Engineer: The target is a CENP-V/GFA domain-containing protein from an unclassified Hydrogenophaga.

Target sequence: MTGRCHCGAVSLSAEINPARVFVCHCADCQVLTGSAFRVVAPVVPGSLQVQGNIKGYARTADSGAVRWQFFCPECGTPLYAGAQGGVGMATVRVGVLAERDQLRPTAQLWRRSAQPWVGSLGDVPACERQELLG

Starting nanobody, numbered sequentially: QVQLQESGGGLVQAGGSLRLSCAASGSTSSIFTTGWYRQAPGKEREFVAAIIYNGRTYYADSVKGRFTISRDNAKNTVYLQMNSLKPEDTAVYYCAVDLRRDLLEDYWGQGTQVTVSS

Computed backbone of the complex, before any changes:
């Protein structure tokens, strides 16, 4: 599968198992995404290829473990998380993949931290485009 | 909550073999992937091989057919058997793990040096 940041300066490719697509509701995922949850898929080990200049944000957990969040420095699009050097055990942001419509979530993590309205989003008034809702 | 200790590195002539070990301690029942990575001087860290919880293995193209990853669950140890070594295999080799239910953290060992002389 292939992906790119919003501005196109960074592209990536990876092999994705469609049975492993996760929604993570944890507080860190909410903050790191600026959204109610994060949708990610682990890559097949060794399949991630990245082209372009990326920047990493290292987080040290209370346990002392370090995990990097990689993003495009030009447009800010978050791309994947993993180890320094950007390969191996990485999780890709499903939203940057061209094939994202093929990747339905198969599991949810940290449901205890989920925003309570996520399960009832279908009840929120909607329009098909950007029409004003009266 | 997982600690990793690599061992088995050293100096070897081209065409030789080495076996690296990655011993895990702590909350090891949560490990999903154990992988080997390497970093040569002046280069970025690159993927070598991985084994996941169900025993499936993955290899970088540059090492396929020469390296074999395996696991001994009784010892909480993952091995990398490196055969037909080449000078370009010279690097510090790291093992790393991720966990089944924690996508925010991965754990790394301190590394072991492998030097392949021509």
């Amino acid at each position: 599968m292939t992906g790119r940041c919003h501005c196109g300066a960074v592209s990536l490719s990876a092999e994705i198992n469609p049975a492993r697509v996760f929604v993570c509701h944890c507080a860190d995922c909410q903050v790191l995404t600026g959204s109610a949850f994060r949708v990610v898929a682990p890559v097949v080990p060794g399949s991630l290829q990245v082209q372009g200049n990326i920047k990493g944000y290292a987080r040290t957990a209370d346990s002392g473990a370090v995990r990097w969040q990689f993003f495009c420095p030009e447009c800010g699009t978050p791309l994947y998380a993993g180890a320094q050097g950007g390969v191996g055990m990485a999780t890709v942001r499903v939203g940057v993949l061209a094939e994202r419509d093929q990747l339905r979530p198969t599991a949810q993590l940290w449901r205890r931290s989920a925003q309570p309205w996520v399960g009832s989003l279908g009840d929120v008034p909607a329009c098909e485009r950007q029409e004003l809702l009266g | 909550q997982v600690q990793l200790q690599e061992s088995g590195g050293g100096l070897v002539q081209a065409g030789g073999s080495l076996r690296l070990s990655c011993a895990a301690s702590g909350s090891t029942s949560s490990i999903f992937t154990t992988g080997w990575y390497r970093q040569a001087p002046g280069k970025e860290r690159e993927f070598v091989a991985a084994i996941i919880y169900n025993g499936r293995t993955y290899y970088a193209d540059s090492v396929k057919g020469r390296f074999t990853i395996s696991r001994d669950n009784a010892k909480n140890t993952v091995y990398l058997q490196m055969n037909s070594l080449k000078p370009e295999d010279t690097a510090v080799y790291y093992c790393a793990v991720d966990l089944r239910r924690d996508l925010l953290e991965d754990y790394w060992g301190q590394g072991t040096q492998v030097t392949v002389s021509s």

Analyst: Every structure and binding outcome here comes from computation rather than measurement.

Engineer: What does the first trial do, with glutamate in place of Asp98 and asparagine in place of Asp102, both in the binder's CDR3?

Analyst: It is expected to enhance affinity and becomes the parent. Position 98 still touches target Met89 and adds a salt bridge to target Arg20, plausibly through glutamate's longer reach. Binder Arg101 also gains target Leu109. Neither residue at 102 makes steady contact, though either edit could contribute.

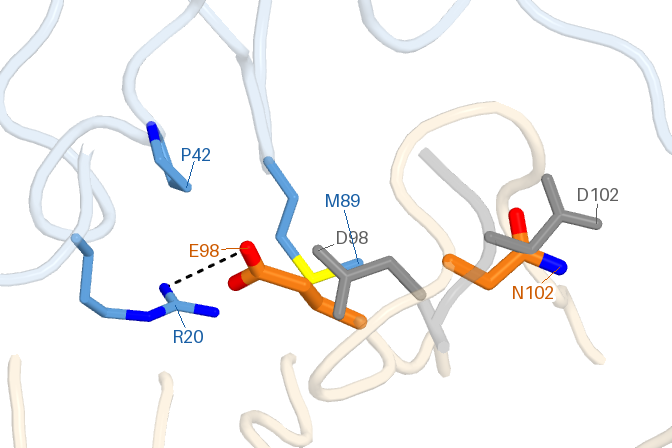
Binder Glu98 and Asn102 with target Arg20, Pro42 and Met89, showing old side chains in gray, new ones in orange and target residues in blue. Dashes in these pictures mark polar contacts in a single prediction; only those that persist from model to model count as bonds in the text.

Engineer: And lysine in place of Thr33 in CDR1, with tryptophan in place of Tyr58 in CDR2?

Analyst: That variant is predicted to bind far more weakly, with no reliable pose. In the parent, Thr33 rests on target Met89, and Tyr58 on target Val44 and Pro45. Added charge or bulk may suit these nonpolar surfaces poorly.

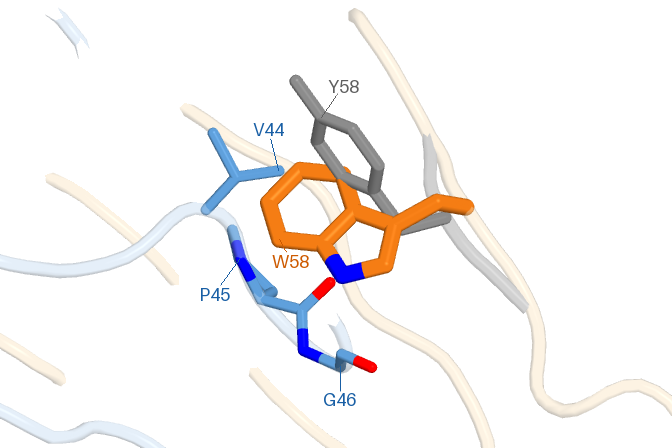
Binder Trp58 overlaid on the parent's pose, with target Val44, Pro45 and Gly46.

Engineer: What about valine in place of Glu98 and glycine in place of Glu105, in CDR3?

Analyst: Predicted affinity drops sharply, and no dependable pose emerges. Valine cannot form the salt bridge to target Arg20. Glycine removes the side chain that touched target Ala61 and Ala65 and hydrogen-bonded to Ser63.

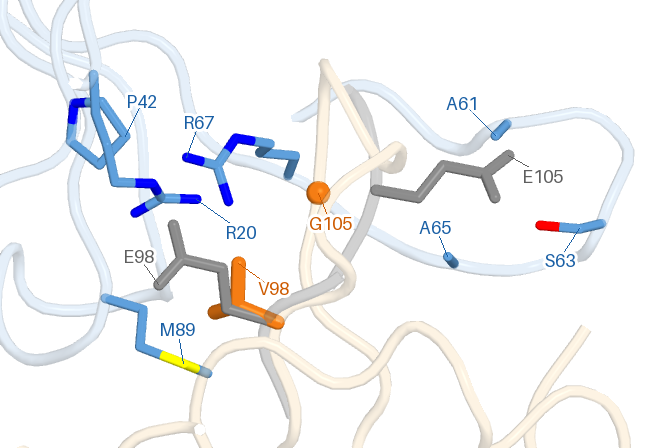
Binder Val98 and Gly105 overlaid on the parent's pose, with target Arg20, Ser63 and Met89.

Engineer: Staying in CDR3, proline in place of Leu103 and glutamine in place of Leu104?

Analyst: This pair is predicted to be beneficial and carries forward. Pro103 keeps leucine's packing on target Phe22, Pro42 and Thr91, but loses Leu109. Gln104 leaves target Cys26, hydrogen-bonds to Arg38, touches Val40 and takes over position 103's backbone bond to Arg67. Proline may stiffen the loop while glutamine supplies a polar partner.

Elsewhere, binder Ile52 reaches target Pro45 and binder Leu99 gains a backbone bond to target Arg20, while binder Arg101 and Glu105 lose contacts.

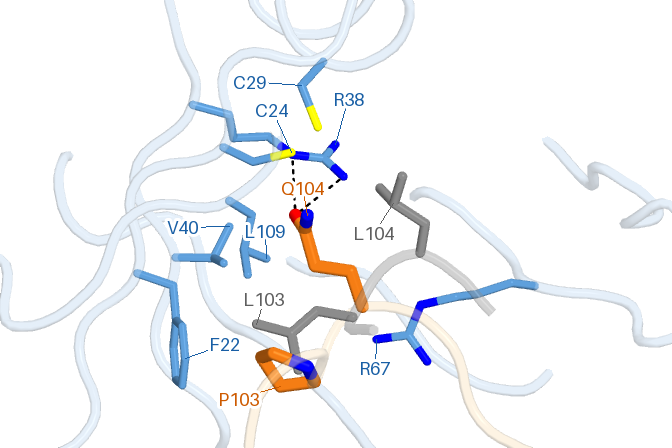
Binder Pro103 and Gln104 with target Phe22, Arg38, Val40 and Arg67.

Engineer: How about leucine in place of Glu98 and glutamine in place of Arg101, in the same loop?

Analyst: They are expected to reduce affinity greatly. Leu98 still meets target Met89, but target Arg20 loses both the salt bridge and its bond to binder Leu99. Position 101 only grazes the target either way, so the cost may lie in the missing acid.

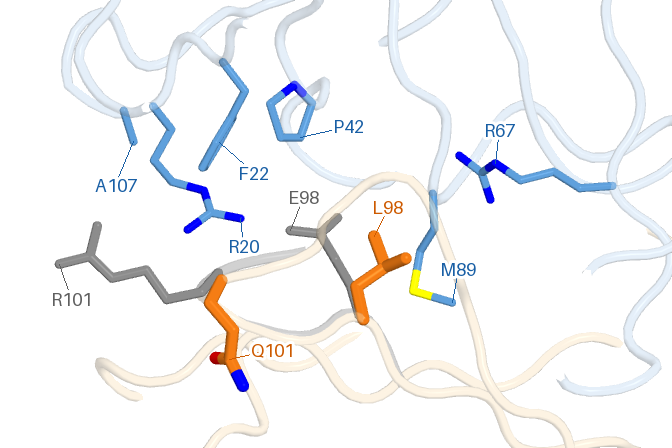
Binder Leu98 and Gln101 with target Arg20, Phe22 and Met89.

Engineer: Then tryptophan in place of Glu98, with glutamine in place of its neighbor Leu99?

Analyst: Much weaker binding is predicted, without a trustworthy pose. Tryptophan puts a large neutral ring where an acid paired with target Arg20. Leu99 bonded to that arginine through its backbone, so glutamine's effect is harder to infer.

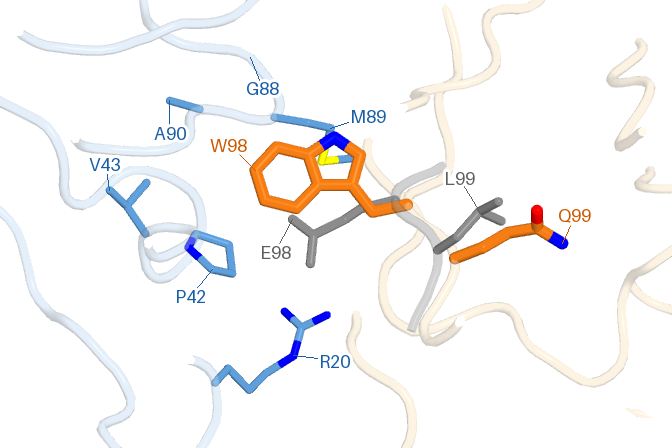
Binder Trp98 and Gln99 overlaid on the parent's pose, with target Arg20, Pro42 and Met89.

Engineer: What happens with leucine in place of Gln104 and glycine in place of Glu105?

Analyst: The variant is predicted to bind more weakly. Leu104 keeps the backbone bond to target Arg67 but trades Arg38 and Val40 for Cys24, Thr91 and Leu109. Glu105 had no steady contact left, and glycine merely brushes target Arg67. The lost hydrogen bond or a floppier loop could be responsible.

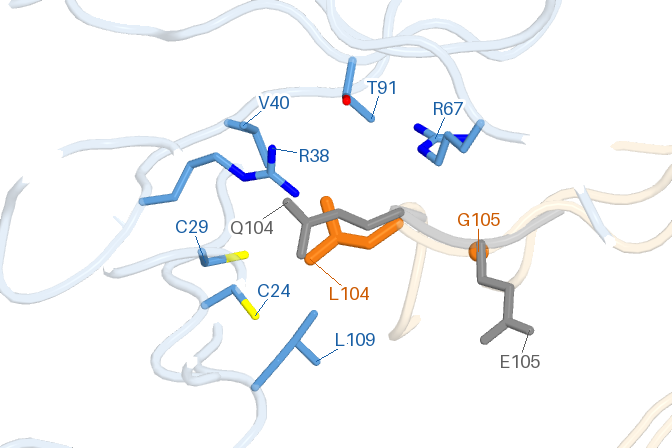
Binder Leu104 and Gly105 with target Cys24, Arg38, Arg67 and Leu109.

Engineer: And glutamine in place of Thr34 in CDR1, with aspartate in place of Val97 in CDR3?

Analyst: These are predicted to be strongly deleterious. Both original residues only skim target Met89, and neither replacement makes steady contact. Yet binder Thr33, Ile52 and Gln104 lose their respective contacts with target Met89, Pro45 and Arg67, suggesting disturbed support for the loops.

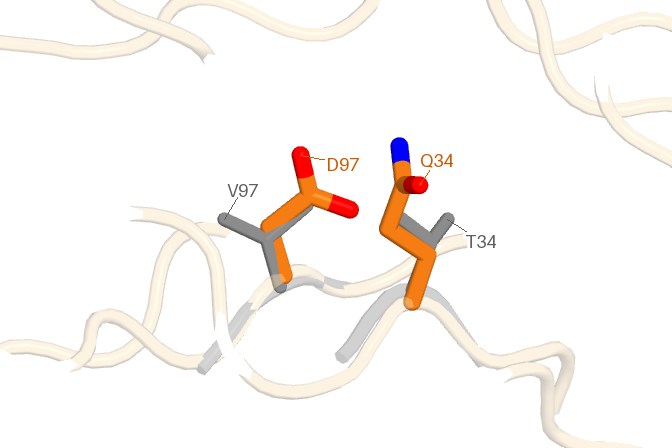
Binder Asp97 and Gln34, with the parent overlaid on the new pose and no target residue near enough to draw.

Engineer: Within CDR3, lysine in place of Arg100 and alanine in place of Pro103?

Analyst: Expected affinity falls. Lys100 preserves the backbone bond to target Arg20. Ala103 moves from target Phe22, Pro42 and Thr91 to Cys24 and Leu109, bonding to Arg38 through its backbone. Binder Gln104 exchanges target Arg38 and Val40 for Cys24 and Cys29. Proline may have held the loop in a more favorable position.

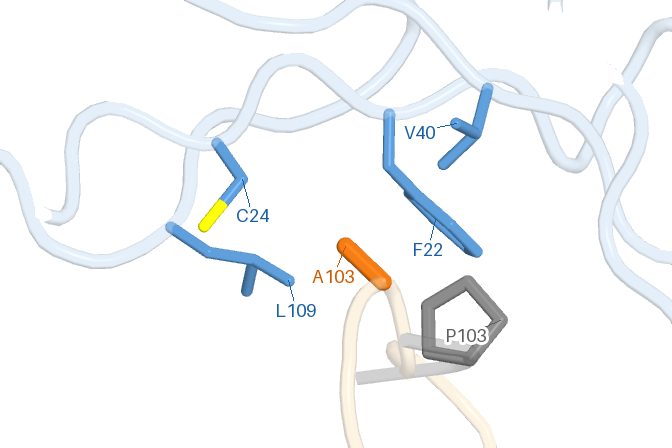
Binder Ala103 with target Phe22, Cys24, Val40 and Leu109, and the parent overlaid on the new pose.

Engineer: What about tyrosine in place of Phe32 in CDR1, and aspartate in place of Glu98?

Analyst: This design is predicted to bind more tightly and is the new parent. Tyr32 lies against target Arg20, as phenylalanine did. Asp98 keeps target Met89 but gives up the salt bridge, so that bridge appears dispensable. Binder Tyr37 and Ala96 gain target Val87 and Met89, respectively. Neither edit can take sole credit.

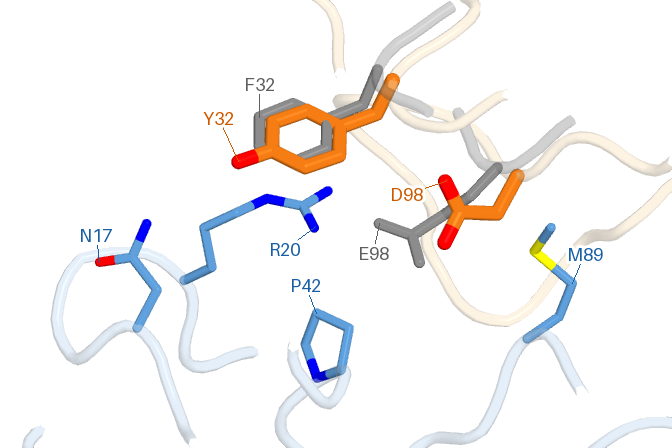
Binder Asp98 and Tyr32 with target Asn17, Arg20 and Met89.

Engineer: And glutamine in place of Tyr32, with phenylalanine in place of Val97?

Analyst: Together they are expected to reduce affinity substantially. Gln32 still touches target Arg20, but has no aromatic face to offer it. Position 97 remains marginal to target Met89, while binder Ala96 loses that contact. These modest contact changes don't fully explain the drop.

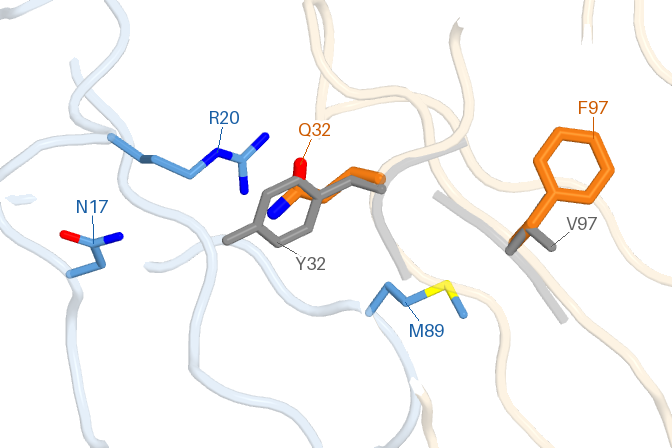
Binder Gln32 and Phe97 with target Asn17, Arg20 and Met89.

Engineer: How does leucine in place of Tyr32 fare, with lysine in place of Ala50 in CDR2?

Analyst: The pair is predicted to be highly deleterious, leaving the pose uncertain. Leucine removes the ring beside target Arg20, and lysine may crowd target Pro45, where little Ala50 fitted.

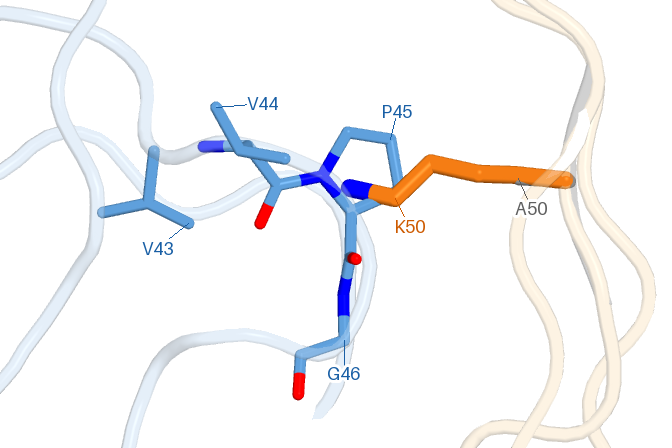
Binder Lys50 overlaid on the parent's pose, with target Val44, Pro45 and Gly46.

Engineer: Suppose CDR3 has leucine in place of Arg100 and leucine in place of Pro103?

Analyst: Binding is predicted to weaken greatly. Position 100 loses its backbone bond to target Arg20, and Leu103 trades target Phe22, Pro42 and Thr91 for Leu109. Binder Gln104 also loses target Val40 and Arg67, suggesting a shifted loop.

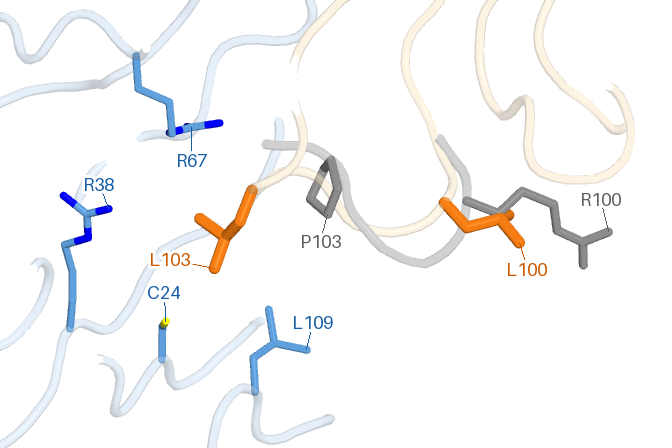
Binder Leu103 and Leu100 with target Arg38, Arg67 and Leu109, and the parent overlaid on the new pose.

Engineer: What of arginine in place of Thr33 and phenylalanine in place of Ala50?

Analyst: A steep loss of affinity is expected, and no convincing pose forms. Small residues met target Met89 and Pro45 here. As with lysine at either site, larger side chains may lack room, though none is tried alone.

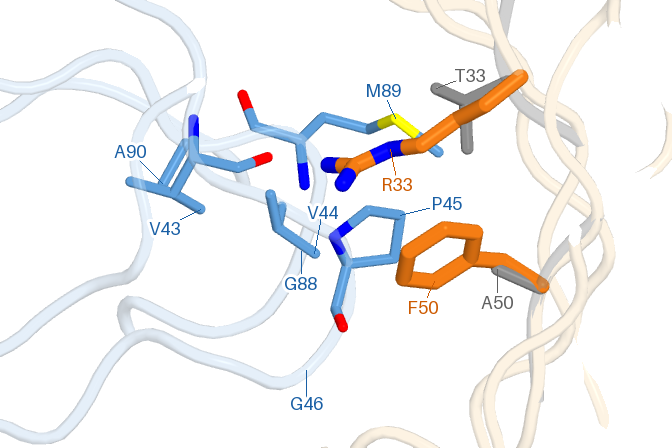
Binder Arg33 and Phe50 overlaid on the parent's pose, with target Pro45, Gly88 and Met89.

Engineer: And histidine in place of Tyr58, with tyrosine in place of Asp106 in CDR3?

Analyst: This variant is predicted to bind much more weakly. His58 retains target Val44 and Pro45. Tyr106 keeps target Met89, bonds to its backbone and touches Gly82, but forfeits the salt bridge to Arg67. Several binder framework contacts also shift. The lost charge pairing is a plausible cause.

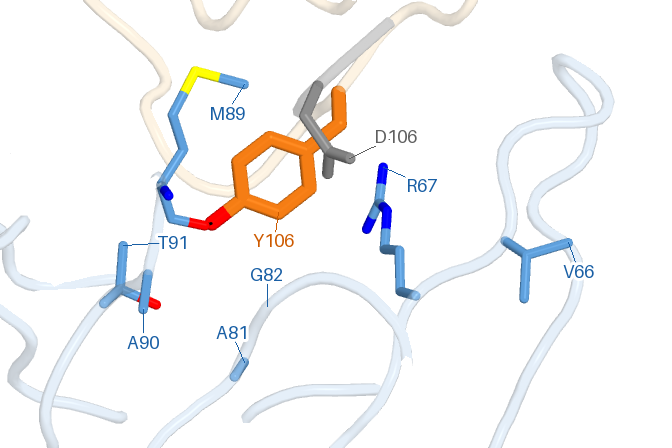
Binder Tyr106 with target Arg67, Gly82 and Met89.

Engineer: Which design comes out best overall?

Analyst: The parent from trial ten, which carries Tyr32, Asn102, Pro103 and Gln104, with Asp98 restored. It is predicted to bind far more tightly than the start, with a confidently modelled interface.

Final sequence: QVQLQESGGGLVQAGGSLRLSCAASGSTSSIYTTGWYRQAPGKEREFVAAIIYNGRTYYADSVKGRFTISRDNAKNTVYLQMNSLKPEDTAVYYCAVDLRRNPQEDYWGQGTQVTVSS

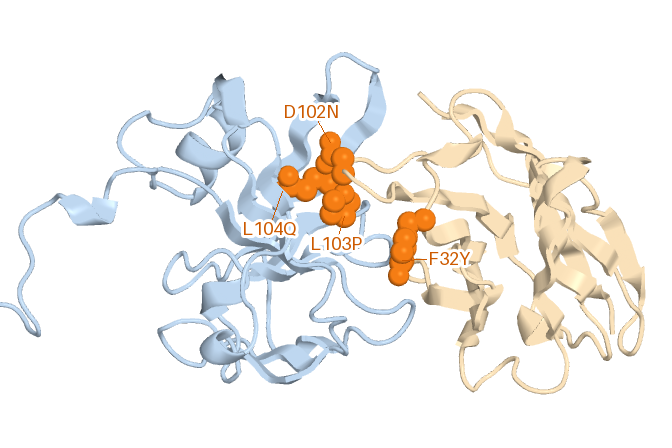
The final complex, with the target pale blue, the binder pale orange and side chains that differ from the start as orange spheres.

Engineer: So what does this target want from a binder?

Analyst: The predictions favor a suitable partner for each of three target arginines. Arg20 takes an aromatic ring at binder position 32 and backbone bonds from 99 and 100. Arg38 takes a hydrogen bond from binder Gln104. Arg67 takes that glutamine's backbone and the charge of binder Asp106.

Between these, binder Pro103 fits target Phe22, Pro42 and Thr91. Small binder residues Thr33 and Ala96, with framework Tyr37 and an acid at 98, surround target Met89. Binder Phe47, Ala50, Ile52 and Tyr58 cover target Pro45.

The predictions disfavor bulk at binder positions 33 and 50, hydrophobic residues at 98, and replacing Thr34, Val97, Pro103 or Asp106. Since every trial pairs two edits, each single-position preference remains an inference.